User: The target is a type II toxin-antitoxin system VapC family toxin from Cyanophyceae.

Target sequence: MNGSVYIETSIFGHLTARPTDNLIVAANIKITQDWWNEHSSSFTLYASEIVEDEAAKGDPIIAAQRLNLLQSLMLLELTEDAFELSQAFLTQSNLPLKASNDALHMALATVYNLDYLLTWNCKHMANAQIHGSSGIVMQIINLK

Starting nanobody, numbered sequentially: EVQLVESGGGLVQAGGSLRLSCVASGIDIEDYEIAWYRQPPGNERDWVATIVKSFTFYADSVKGRFTVSRDNAKNTLYLQMNSLEPEDTATYYCWDEDNRIWGQGTLVTVSS

Modelled complex:
Amino acid sequence: MNGSVYIETSIFGHLTARPTDNLIVAANIKITQDWWNEHSSSFTLYASEIVEDEAAKGDPIIAAQRLNLLQSLMLLELTEDAFELSQAFLTQSNLPLKASNDALHMALATVYNLDYLLTWNCKHMANAQIHGSSGIVMQIINLK
Amino acid sequence: EVQLVESGGGLVQAGGSLRLSCVASGIDIEDYEIAWYRQPPGNERDWVATIVKSFTFYADSVKGRFTVSRDNAKNTLYLQMNSLEPEDTATYYCWDEDNRIWGQGTLVTVSS
Repeated sequence: MNGSVYIETSIFGHLTARPTDNLIVAANIKITQDWWNEHSSSFTLYASEIVEDEAAKGDPIIAAQRLNLLQSLMLLELTEDAFELSQAFLTQSNLPLKASNDALHMALATVYNLDYLLTWNCKHMANAQIHGSSGIVMQIINLK
Repeated sequence: EVQLVESGGGLVQAGGSLRLSCVASGIDIEDYEIAWYRQPPGNERDWVATIVKSFTFYADSVKGRFTVSRDNAKNTLYLQMNSLEPEDTATYYCWDEDNRIWGQGTLVTVSS
């Protein structure tokens, strides 16, 4: 068992994405699908109430597909402790503007002592060692 | 341009109730983390309550007495304040965490 992974909402977006002629987007979708199909069973996978809330938005047919994937994951509760930690992340000024949702994801993964966070949203969630990719790179962020 | 405008403040007797409103423009309030803060006469702003997504959080001093809610059609955040005490006297502000924008405030005075 290779540890625990918090699966952030953007991963489900890529897993349920429709086919596209944009080669960069198509490659990102395939990278996500390959990881999910080939590696995810080696980990204990978690999502959260925040991921569920985000996955429920948008087109109802696509949202149902995302929510169906979530049924197989354990959903972490957004507790007062997780909320308080997210606020501490925001006040440290390490995060860019419009980072409150990202702070919630990070706080949930941290409060529950998870090993990794998997996301496409690298600009807001990457630590100082991972800069400046334009947000196109899927990342496993080591939380320990 | 993001703006938050508070209203509903006034003078109320201890034990009374008030409902504050915070009308947002330039954002859809349902998509953002919006909080209520208050500044008692004299100094620092204290956190009161936050709504994020469908979740609400409260400072210990107001739990059970204050309720935050949102009307997305009116793009408005509410703070229902019950069982008011003189210690609740303050200027109440909305805060948009993501855009880091304060409203102008609305004064609440609770008399004994």

Reply: All structures and binding effects here are inferred by computation, not measured.

User: What does p.Phe57Leu do to the binder?

Reply: It scores far below the starting design, our initial baseline. Phe57 in CDR2 rests against target Leu78, Glu80 and Phe83, whereas the leucine candidate cannot be placed reliably. Leucine is still hydrophobic, so this patch may need the breadth of an aromatic ring.

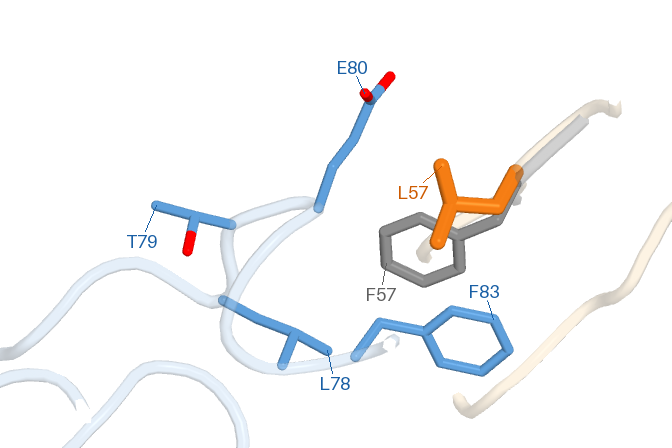
The p.Phe57Leu change overlaid on the baseline pose, with the old side chain gray, the new one orange, and target Leu78, Glu80 and Phe83 blue. Dashes in these pictures mark polar contacts in a single prediction; the discussion ignores those that don't recur across predictions.

User: What about p.Thr50Phe + p.Asp98Ala?

Reply: Predicted affinity is much lower, with no dependable binding arrangement. In the baseline, binder Thr50 touches target Phe83, while Asp98 in CDR3 pairs backbones with target Lys98 and hydrogen-bonds to target Ser100. Phenylalanine may crowd the first site, and alanine cannot make side-chain hydrogen bonds at the second, but their effects are not separated.

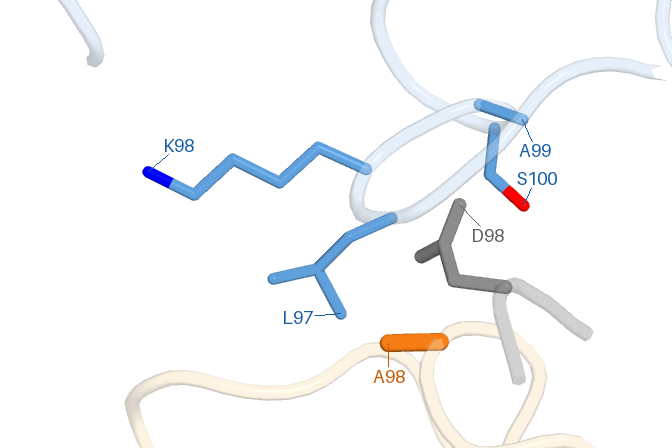
The p.Asp98Ala change beside target Leu97, Lys98, Ala99 and Ser100.

User: How does p.Glu30Arg fare?

Reply: It is computed to be strongly unfavorable. Glu30 in CDR1 only grazes target Lys57, and with arginine the binder's placement becomes uncertain. Reversing the charge near a lysine could cause repulsion, though so faint a contact hardly explains so large a loss.

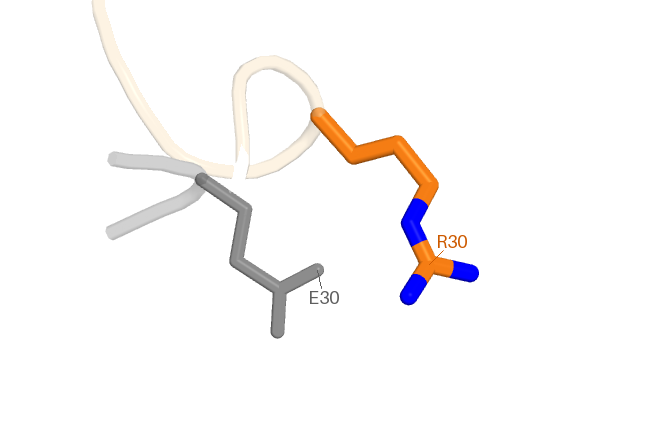
The p.Glu30Arg change, with no target residue close enough to draw.

User: And p.Lys53Asn + p.Arg100Tyr?

Reply: This candidate scores far below the baseline and yields no trustworthy complex. Binder Lys53 lies against target Asp53, near the like charge of target Lys57, and binder Arg100 leans on target Leu97. Any relief from removing the lysine's charge is evidently insufficient in this pair.

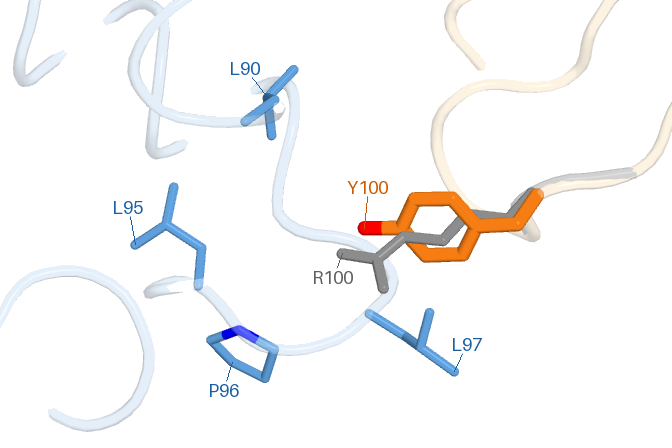
The p.Arg100Tyr change overlaid on the baseline pose near target Leu90, Leu95, Pro96 and Leu97.

User: What happens with p.Glu97Asp?

Reply: Predicted affinity is sharply lower. Glu97 in CDR3 contacts target Leu90, but the aspartate version has no settled placement. Aspartate keeps the charge on a shorter chain, which probably offers less nonpolar surface to that leucine.

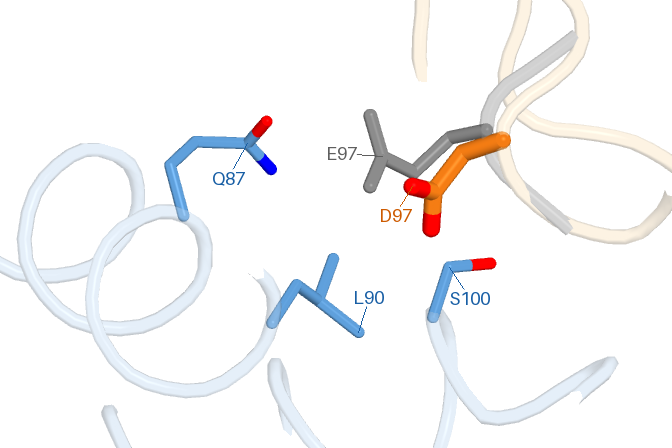
The p.Glu97Asp change overlaid on the baseline pose near target Gln87, Leu90 and Ser100.

User: How about p.Thr50Ile?

Reply: It scores far below the baseline, and its contacts cannot be assigned reliably. Threonine at this CDR2 position meets target Phe83. Isoleucine, like the earlier phenylalanine, is larger and lacks a hydroxyl, so either compactness or polarity may matter here.

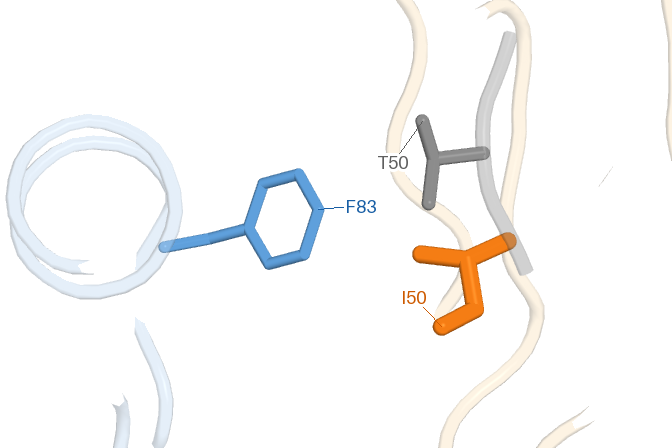
The p.Thr50Ile change beside target Phe83.

User: What does p.Arg100Tyr do alone?

Reply: It is computed to be highly unfavorable, leaving no convincing pose. Arginine's flexible chain or positive charge may suit the loop around target Leu97 better than a rigid ring does. This change could account for the earlier pair's loss, so the effect of asparagine at binder position 53 remains unknown.

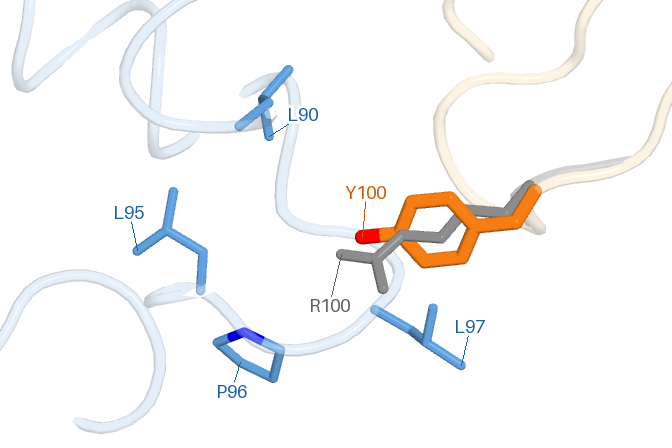
The p.Arg100Tyr change superimposed on the baseline pose beside target Leu90, Leu95, Pro96 and Leu97.

User: And p.Phe55Tyr + p.Glu97Asp?

Reply: Predicted affinity is far lower, with the complex unresolved. Phe55 in CDR2 nestles against target Glu49, Ile50 and Leu78, where an added hydroxyl might fit poorly. However, p.Glu97Asp causes a large drop alone, so tyrosine cannot be judged from this candidate.

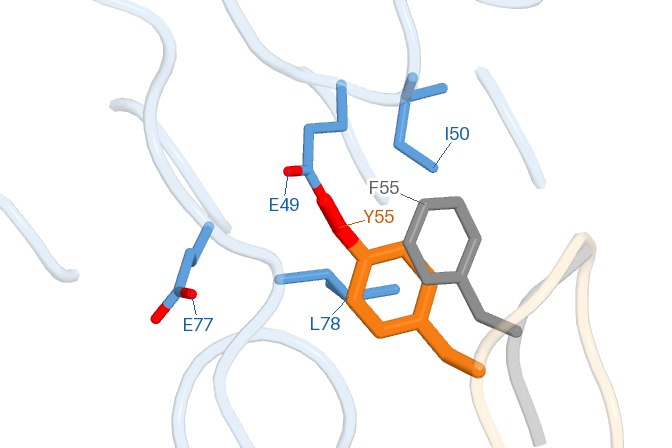
The p.Phe55Tyr change among target Glu49, Ile50, Glu77 and Leu78.

User: What comes of p.Ile29Leu?

Reply: It scores above the starting design and becomes the baseline. Neither residue at this CDR1 position touches the target consistently, so contacts do not explain the gain. The different branching might help shape the loop.

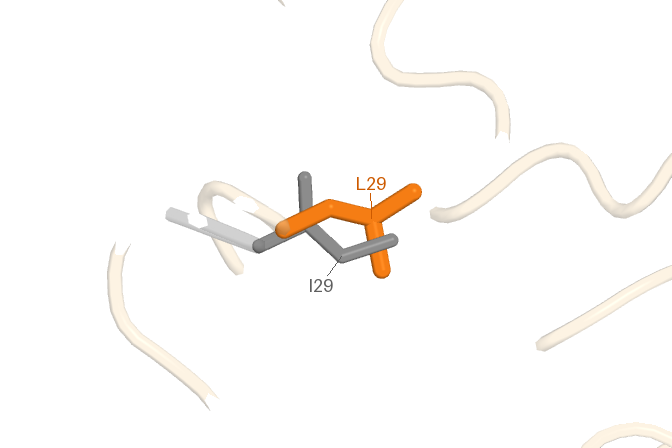
The p.Ile29Leu change, with no target residue near enough to show.

User: With Leu29 in place, what does p.Ser54Tyr do?

Reply: It is computed to be very unfavorable. Ser54 in CDR2 just brushes target Asp53, and the tyrosine candidate has no reliable orientation. A large ring may not fit at this point in the loop, and serine stays.

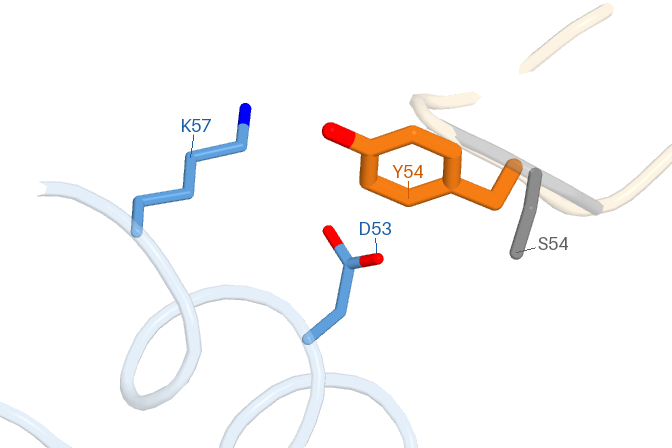
The p.Ser54Tyr change overlaid on the baseline pose near target Asp53 and Lys57.

User: How does p.Ile34Met compare?

Reply: Predicted affinity is lower, so the baseline keeps Ile34. This CDR1 position makes no persistent target contact before or after the change. The cause may be indirect, perhaps altered packing within the nanobody.

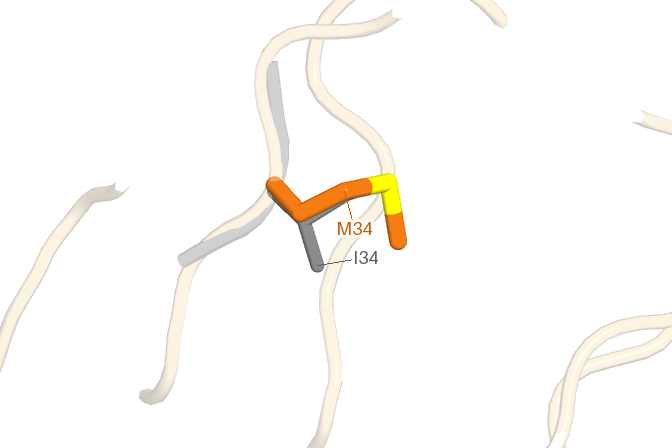
The p.Ile34Met change, with no target residue within drawing range.

User: What about p.Asn99Lys?

Reply: It scores about level with the baseline and is not kept. Asn99 in CDR3 lightly touches target Leu97 and Lys98, while lysine skims only Leu97. The backbone bond between binder Asp98 and target Lys98 disappears, as does the contact of binder Arg100 with target Leu97. The contacts do not explain why these losses cost so little.

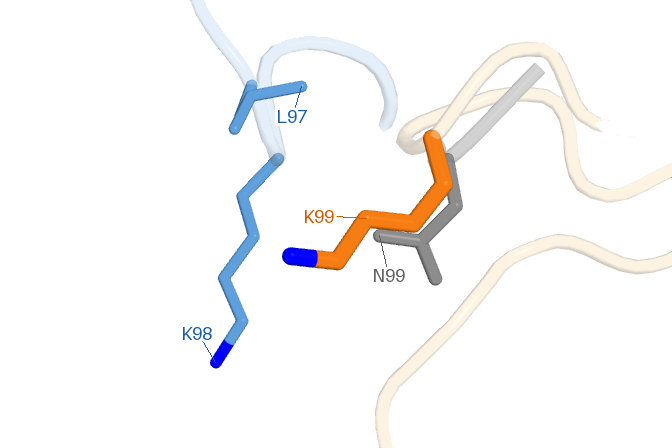
The p.Asn99Lys change beside target Leu97 and Lys98.

User: And p.Glu97Gln?

Reply: This change is computed to be favorable and joins Leu29 in the baseline. Glutamine lies against target Leu90 just as glutamate does. It keeps the length but drops the charge, plausibly making it cheaper to bury beside a leucine. That also fits the loss with aspartate, which is shorter and still charged.

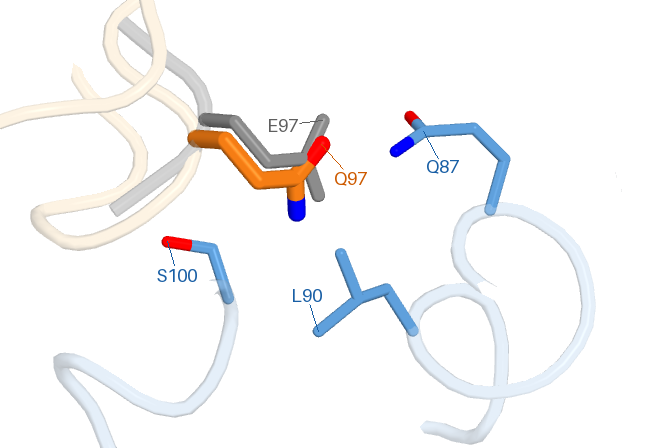
The p.Glu97Gln change near target Gln87, Leu90 and Ser100.

User: What happens with p.Glu33Met + p.Lys53Leu?

Reply: Predicted affinity is higher, and both changes carry forward. In CDR1, Met33 gives up glutamate's hydrogen bond to target Gln87, keeps the contact with target Ser100 and reaches target Leu104.

In the preceding baseline, binder Lys53 touches target Ile50, Asp53 and Glu54, forming a salt bridge with Glu54 but sitting near the positive target Lys57. Leucine retains the Ile50 and Asp53 contacts, losing both the salt bridge and the repulsion. Target Asp53 also gains hydrogen bonds with binder Ser54 and a contact with binder Phe55. Nonpolar packing and a closer CDR2 fit may outweigh the lost polar interactions, but neither change can be credited alone.

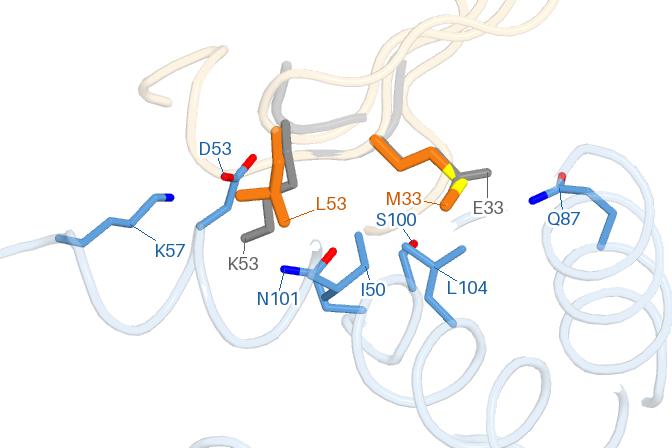
The p.Glu33Met + p.Lys53Leu changes among target Ile50, Asp53, Lys57, Gln87, Ser100 and Leu104.

User: How does p.Phe55Val + p.Phe57Asn fare?

Reply: It scores far below the baseline, with no credible pose, and is dropped. Binder Phe55 covers target Glu49, Ile50, Asp53 and Leu78, while binder Phe57 covers target Leu78, Glu80 and Phe83. A small valine and a polar asparagine probably leave much of that surface bare, though their individual effects are unknown.

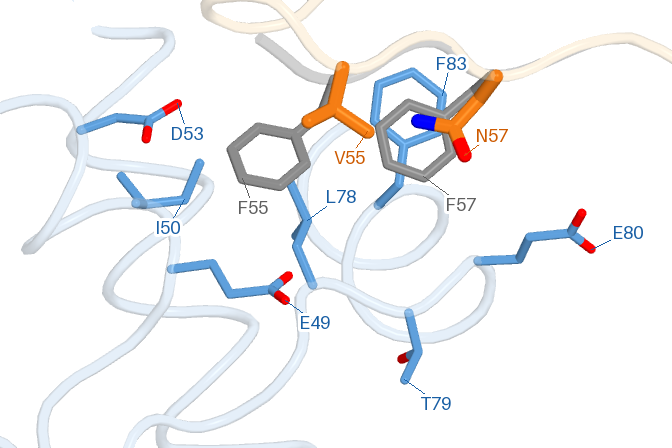
The p.Phe55Val + p.Phe57Asn changes overlaid on the baseline pose near target Glu49, Ile50, Asp53, Leu78, Glu80 and Phe83.

User: Which design is best overall?

Reply: The one carrying p.Ile29Leu + p.Glu33Met + p.Lys53Leu + p.Glu97Gln. It scores far above the start, and its interface is predicted with confidence.

Its sequence is: EVQLVESGGGLVQAGGSLRLSCVASGIDLEDYMIAWYRQPPGNERDWVATIVLSFTFYADSVKGRFTVSRDNAKNTLYLQMNSLEPEDTATYYCWDQDNRIWGQGTLVTVSS

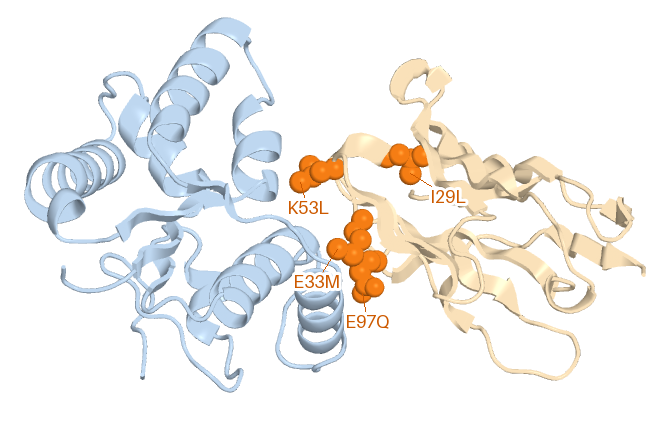
The whole final complex, with the target pale blue, the binder pale orange and side chains that differ from the start as orange spheres.

User: What does this target want from a binder?

Reply: The predictions favor a largely nonpolar face. Binder Phe55 and Phe57 spread their rings around target Leu78, while binder Trp47 and a compact Thr50 meet target Phe83. Binder Met33 and Val52 contact target Leu104, and binder Leu53 contacts target Ile50, with Met33 and Leu53 supported only as a pair. Against target Leu90, a neutral Gln97 is preferred in the binder, and away from the interface, Leu29 and Ile34.

Polar contacts complete the modelled site. Binder Asp31 and Lys63 form salt bridges with target Lys57 and Glu80, respectively. Binder Ser54 hydrogen-bonds to target Asp53, and binder Asp98 to the target stretch from Lys98 to Ser100.

In the binder, the predictions favor keeping both CDR2 phenylalanines and avoiding extra bulk at 50 or 54, aspartate at 97, arginine at 30 and tyrosine at 100.